The target is an HTH cro/C1-type domain-containing protein from unclassified Desulfobulbaceae, possibly just one domain of it: MNLQTINDINGKAEYVLIPVQVFEALKEQIEDELAGLEAWADQEEDFVNFDPADYVENPVALARIQAQVKQIDLARHMKVTQSYISKLEHADHVSDEAMQKISAALREMRRS

The starting design is a 64-residue minibinder: RKVYRWRYGALSVLIIVIEKEDGTVIVIVIVFPDEDVSEDDFDFYLRDIIRVIRSFIRRLLRRR

Folding the sequences together gives this model.
Amino acid sequence: MNLQTINDINGKAEYVLIPVQVFEALKEQIEDELAGLEAWADQEEDFVNFDPADYVENPVALARIQAQVKQIDLARHMKVTQSYISKLEHADHVSDEAMQKISAALREMRRS
Amino acid sequence: RKVYRWRYGALSVLIIVIEKEDGTVIVIVIVFPDEDVSEDDFDFYLRDIIRVIRSFIRRLLRRR
Repeated sequence: MNLQTINDINGKAEYVLIPVQVFEALKEQIEDELAGLEAWADQEEDFVNFDPADYVENPVALARIQAQVKQIDLARHMKVTQSYISKLEHADHVSDEAMQKISAALREMRRS
Repeated sequence: RKVYRWRYGALSVLIIVIEKEDGTVIVIVIVFPDEDVSEDDFDFYLRDIIRVIRSFIRRLLRRR
């Protein structure tokens, strides 16, 4: 299994790139703790469960991500453009009617 | 210091947050495919993961 580090370097000040030398030092210091990570995942660990509902504020984006449905697939199901879905997911406010349509569509897609 | 775990589709996401004494925050995100995932599906899920991580980091830096 390959370990990957994901960094968004598109100029957002919210991310810090870690030099490879620093990452390798951290890996060496905790290599035994990282070894058997799959085996440790079967045991209770001091992991904090990450819930995207605590961090994703847009309700359309949250519902789609929780349903694990691609934007393009949701758009096709609703017969709208992917751009329309993206616009809803970046809006400050989503009407109750739009949200209801999104929720219903996602529910229908999960039932297949 | 804190380690977060999130499962998204066929991917497991491990988020490691290190806060240094000078106020620097380092976020390391490791993505594991739990099963066979096509490159197209991996890229698609990755975009959603990055969006969620951006919101997480934004919240982390402002709420502290």

The binder's first strand pairs backbone to backbone with a target loop at V48 and F50, beside target F47. The binder's helix lies against target Y55, V56 and I65, with charged contacts to target R64, K70 and E89, and reaches over to target I6 and Y15.

None of these binders has been made or tested, so every structure and binding effect is a prediction. Each candidate is compared with the parent sequence, meaning the best design up to that point.

## Candidate 1: R58W and L61A

With R58W and L61A modeled together, the complex is about as stable as before. Helix residue R58 forms a salt bridge with target E14, while tryptophan finds no lasting partner. Position 61 is uninvolved either way. The binder shifts and its V27 meets target Y15, which may offset the lost bridge. Neither mutation is kept.

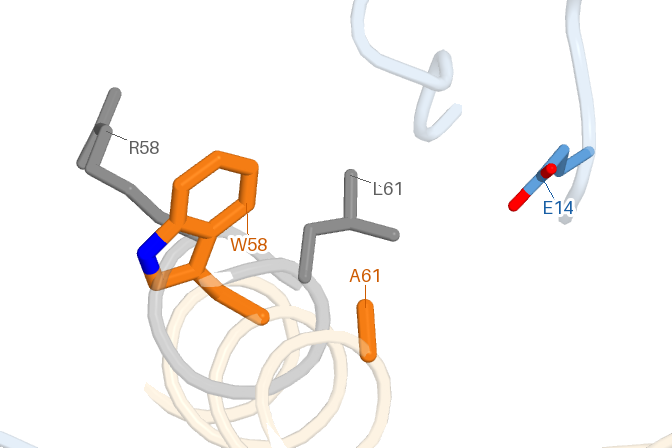
R58W and L61A near target E14, with old side chains in gray, new ones in orange and target residues in blue. Throughout, dashed lines are the polar contacts of just the one model drawn; the text counts only contacts that most of the models share.

## Candidate 2: R1S

Introduced into the parent sequence, R1S produces a predicted gain in binding. The N-terminal arginine has no stable contact, and serine only grazes target G36 and W40. The larger change is a repositioning that brings the binder's third strand into play: V27 meets target Y15, V29 meets target L17, and I30 meets target V20. Removing a long, charged side chain may allow this fit. R1S joins the parent sequence.

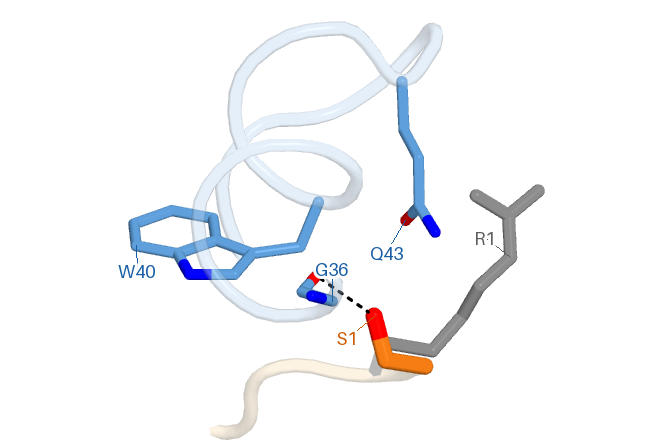
R1S with target G36, W40 and Q43, the old binder overlaid on the new pose.

## Candidate 3: R59K

On this prediction, R59K would make binding no different. Both side chains hydrogen-bond to the backbone of target D54 and rest against target Y55. Lysine also offers a long aliphatic stem with a donor at its tip, which seems sufficient here. The parent keeps R59.

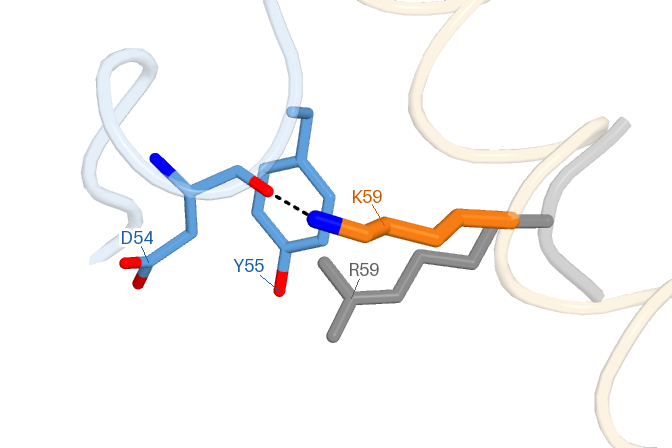
R59K beside target D54 and Y55.

## Candidate 4: S55L

With S55L, binding rises, per model. Serine on this helix face touches target Y55, whereas leucine reaches both target Y55 and V56. Covering more of this hydrophobic patch probably outweighs the contacts lost between binder R51 and target E89, and between binder I53 and target I6. S55L is carried forward.

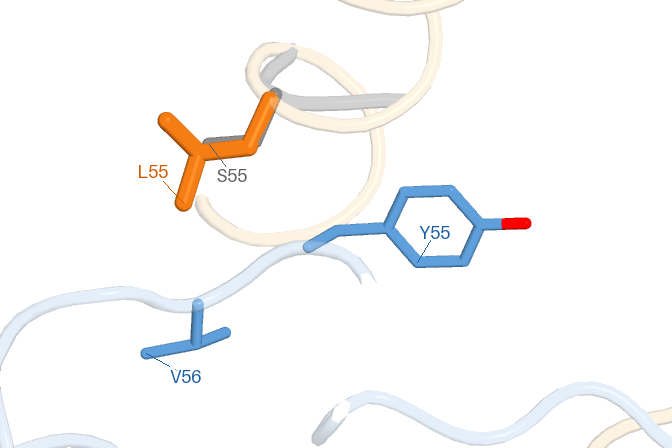
S55L beside target Y55 and V56.

## Candidate 5: I15V and R59L

When I15V and R59L are modeled, the complex is destabilized. In the second strand, I15 touches target F50, which the shorter valine no longer reaches. Leucine at 59 stays against target Y55 but cannot hydrogen-bond to the backbone of target D54. The binder also moves. Either loss could be responsible, and both mutations are dropped.

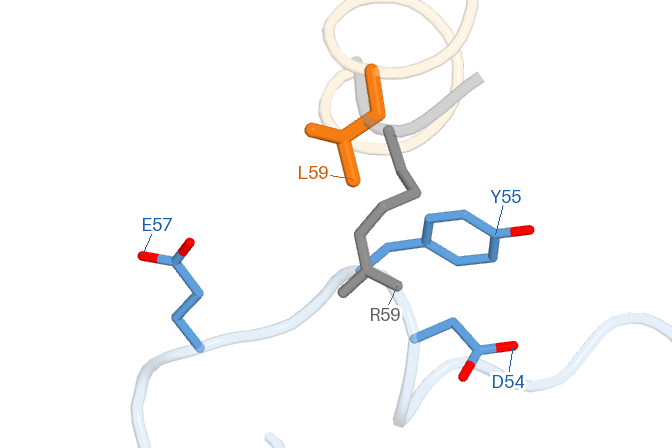
R59L with target D54, Y55 and E57.

## Candidate 6: Y8W

Placed in the parent sequence, Y8W produces a predicted loss in binding. Both rings, at the end of the first strand, lie against target I65 and Q68. With tryptophan the binder shifts, so its F44 gains target I72 while its V52 loses target P52. The larger ring may disturb the neighboring fit. Y8 stays.

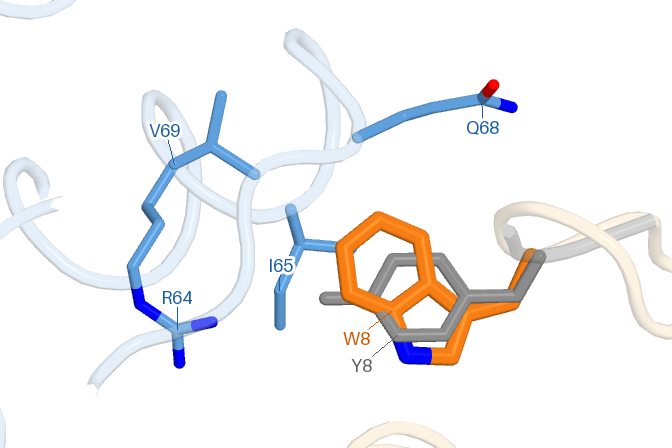
Y8W with target R64, I65, Q68 and V69.

## Candidate 7: W6R and F44I

On this prediction, W6R with F44I would make binding much weaker. In the parent, W6 covers target F50 and P52, and helix residue F44 lies against target V69 and K70. The variant cannot be placed reliably, so its contacts are unknown. A charge on that nonpolar patch is a plausible culprit, but the loss of F44's ring could matter too. Neither is kept.

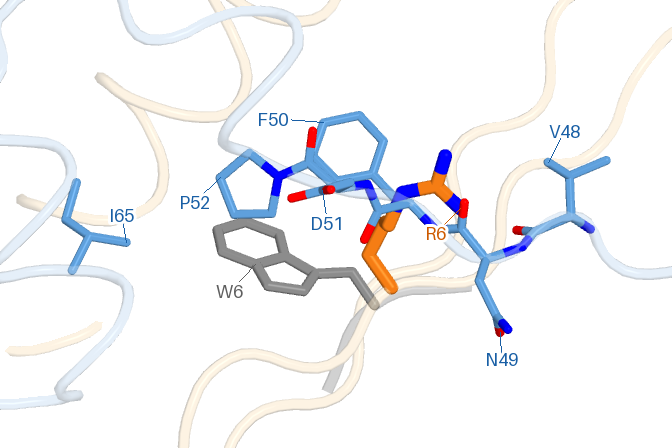
W6R with target V48 through P52 and I65, the variant overlaid on the earlier design's pose.

## Candidate 8: R51A

With R51A, binding holds steady, per model. This helix arginine forms a salt bridge with target E89 but also sits near the positive charge of target R64. Alanine removes both interactions, so attraction and repulsion may roughly cancel. The parent is unchanged.

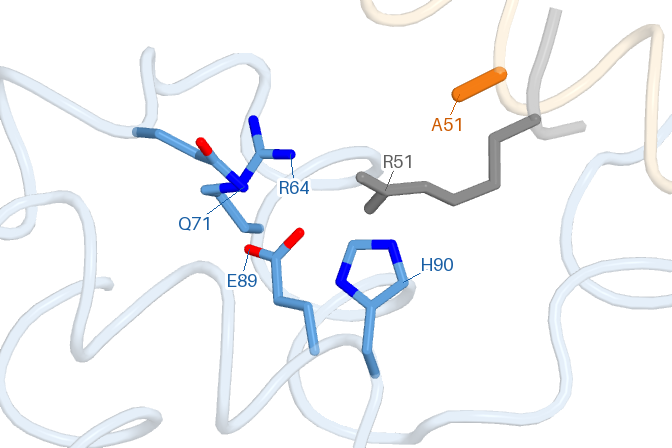
R51A with target R64, Q71, E89 and H90.

## Candidate 9: R54N

When R54N is modeled, the stability of the complex is essentially unaffected. Helix residue R54 contacts target Y15 in the starting design but has no consistent partner in the current parent. Asparagine just brushes target I6 as the binder shifts, so little seems to be lost or gained. R54 stays.

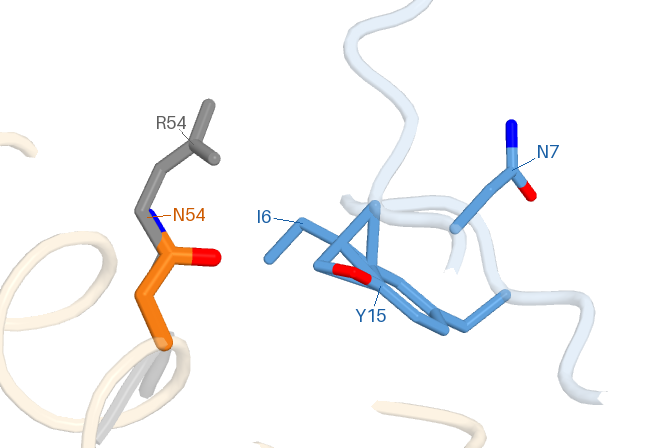
R54N near target I6, N7 and Y15.

## Candidate 10: F56H

Introducing F56H produces a predicted loss in binding. Both rings reach from the helix to target F50 and Y55, so the contacts alone do not explain it. Histidine is smaller and more polar, and probably costs more to bury against aromatic neighbors. F56 stays.

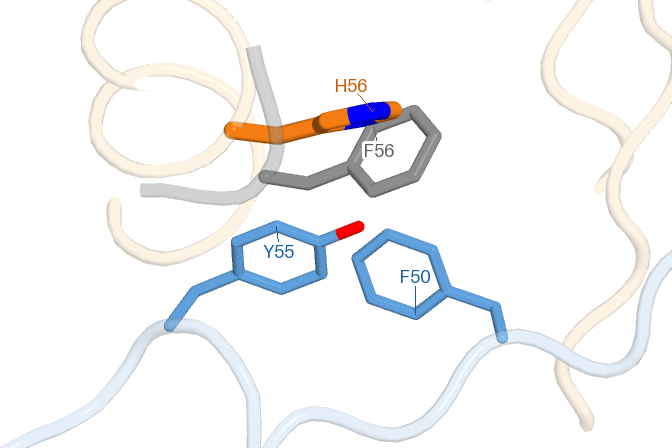
F56H against target F50 and Y55.

## Candidate 11: I18S and R51W

On this prediction, I18S with R51W would leave binding about the same. Position 18, in the second strand, makes no regular target contact in either form. Tryptophan at 51 exchanges arginine's charge interactions for packing against target A61, I65, E89 and H90, while binder V52 loses target P52. The broader contact brings no net benefit, and the pair is not adopted.

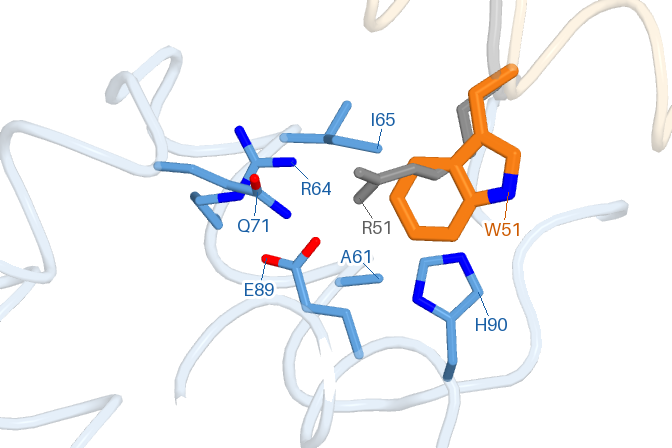
R51W with target A61, R64, I65, Q71, E89 and H90.

## Candidate 12: Y8K and R51N

With Y8K and R51N, binding drops, per model. Lysine hydrogen-bonds to the backbone of target I65 but gives up tyrosine's packing against target I65 and Q68. Binder G9 also loses its backbone hydrogen bond to target Q68, and N51 has no lasting partner. Since R51A is tolerated, Y8K is the likelier cause, though it is not tested alone. Both are dropped.

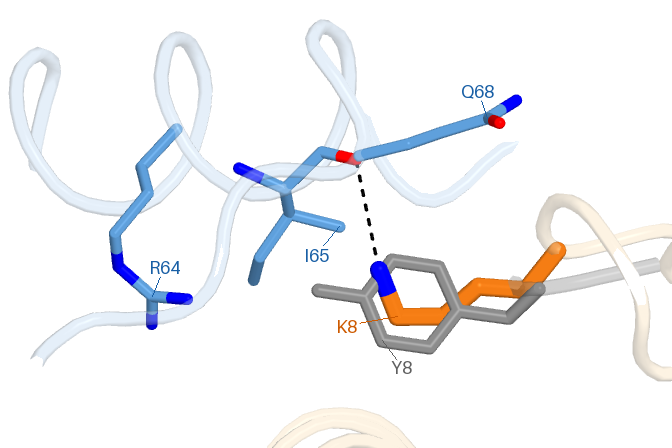
Y8K with target R64, I65 and Q68.

## Candidate 13: F32E and L46Y

When F32E and L46Y are modeled, the complex is about equally stable. In the third strand, F32 has no firm contact and glutamate only skims target V20. On the helix, leucine and tyrosine at 46 both just reach target L17. Both positions look peripheral, although the binder shifts and its F44 picks up target I72. Neither mutation is kept.

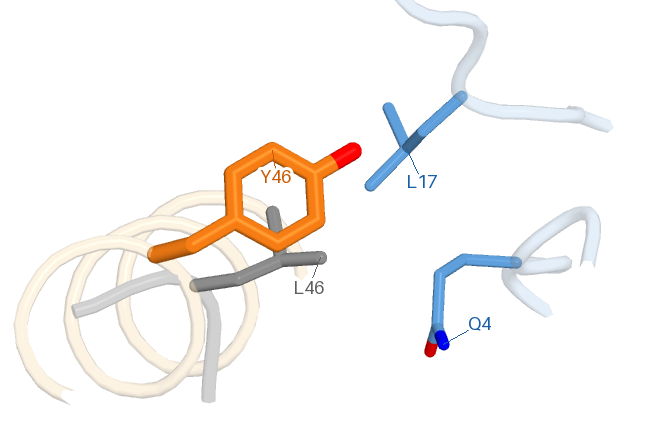
L46Y near target Q4 and L17.

## Candidate 14: R7F and L46K

Added to the parent sequence, R7F and L46K produce no net change in predicted binding. Either side chain at 7, in the first strand, makes only glancing contact with target Q68. Lysine at 46 trades a faint touch on target L17 for contact with target Q4, again suggesting a tolerant edge position. The parent stands.

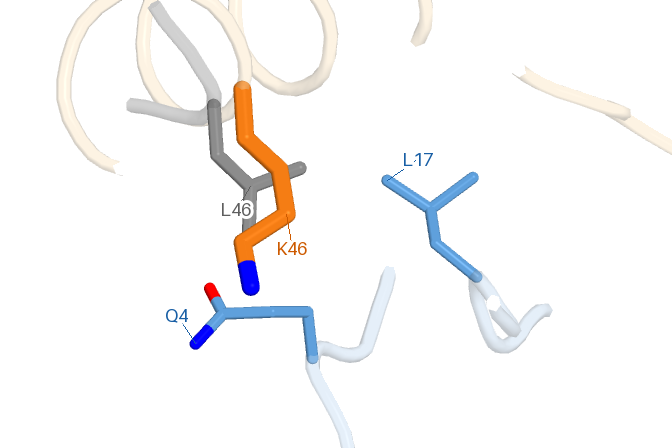
L46K near target Q4 and L17.

## Candidate 15: L61F

On this prediction, L61F would make no real difference to binding. Near the helix's end, neither residue holds a contact with the target, just as with alanine earlier. The extra hydrophobic surface apparently has nothing to cover, and L61 stays.

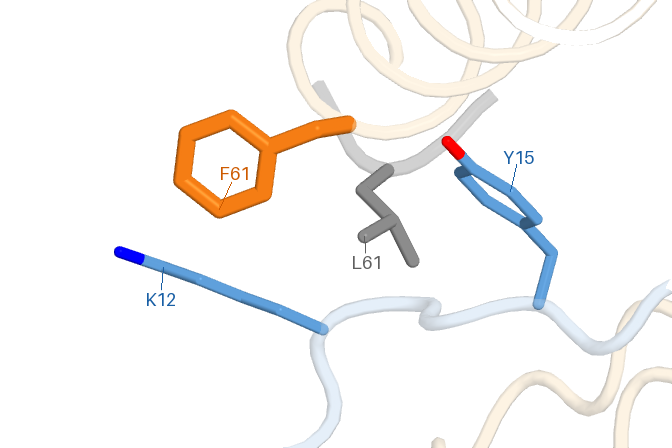
L61F with target K12 and Y15.

## Candidate 16: I57F

With I57F, binding is unchanged, per model. Isoleucine lightly touches target Y15, while phenylalanine extends from the helix across target A13, E14 and Y15. Binder I53 also gains target Y15. The contacts do not explain why this fails to help. I57 stays.

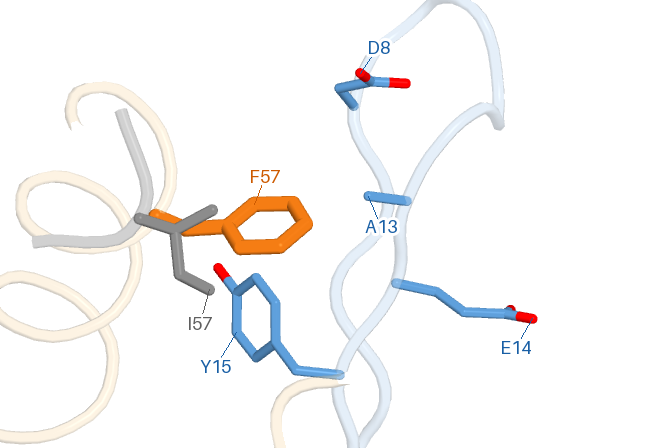
I57F with target D8, A13, E14 and Y15.

## Candidate 17: W6F and I15T

When W6F and I15T are modeled, the complex is strongly destabilized, and no dependable binding arrangement emerges. Both parent residues contact target F50, and W6 also covers target P52. Shrinking one and making the other smaller and polar probably undermines the same hydrophobic cluster, though their shares cannot be separated. Both are dropped.

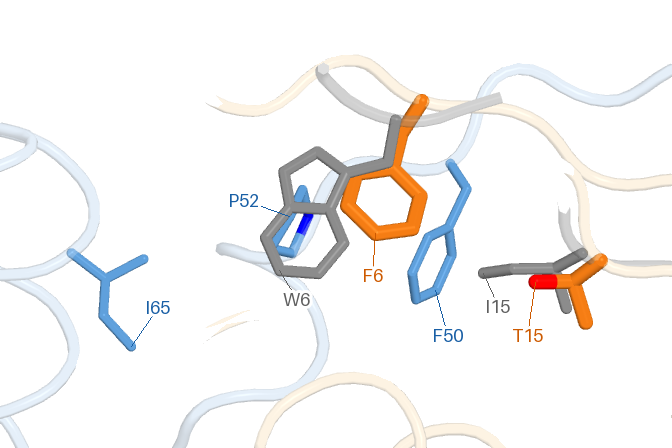
W6F and I15T with target F50, P52 and I65.

## Candidate 18: R5L and G9A

Introduced into the parent sequence, R5L and G9A produce a predicted gain in binding. Leucine keeps the strand's backbone hydrogen bonds to target V48 and F50 and its contact with target F47, and adds target E44. Alanine preserves the loop's backbone hydrogen bond to target Q68. Elsewhere, binder F44 gains target I72 and binder R51 settles against target E89 again. Leucine may suit the neighboring ring better, and alanine may stiffen the loop, but neither is tested alone. Both are kept.

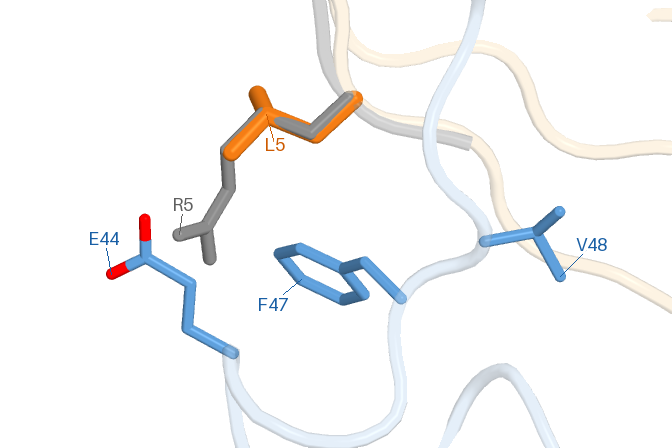
R5L with target E44, F47 and V48.

## What this target wants

The best design carries R1S, R5L, G9A and S55L. It has a confidently modeled interface and is predicted to bind far better than the start: SKVYLWRYAALSVLIIVIEKEDGTVIVIVIVFPDEDVSEDDFDFYLRDIIRVIRLFIRRLLRRR

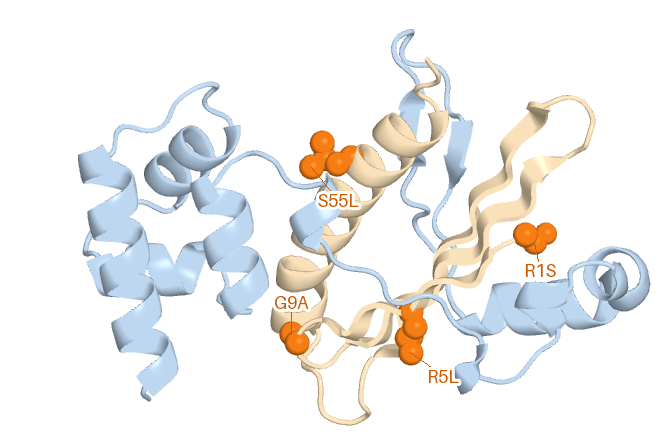
The final complex, with the target in pale blue, the binder in pale orange and side chains that differ from the start as orange spheres.

The predictions favor a first strand paired with target V48 and F50, backed by hydrophobic side chains around target F50, P52 and Y55. That means tryptophan at binder position 6, isoleucine at 15, leucine at 55 and phenylalanine at 56, with the evidence for 6 and 15 coming from paired mutations. Tyrosine at 8 is preferred against target I65 and Q68, and arginine or lysine at 59 can reach the backbone of target D54. Serine at 1 is favored, possibly because it lets the third strand engage, as is the combination of L5 and A9.

The models argue against shrinking the side chains around target F50 or making them polar, and against enlarging binder Y8 to tryptophan. Added bulk at binder positions 46, 51, 57 and 61 brings no predicted gain, even where it makes new contacts.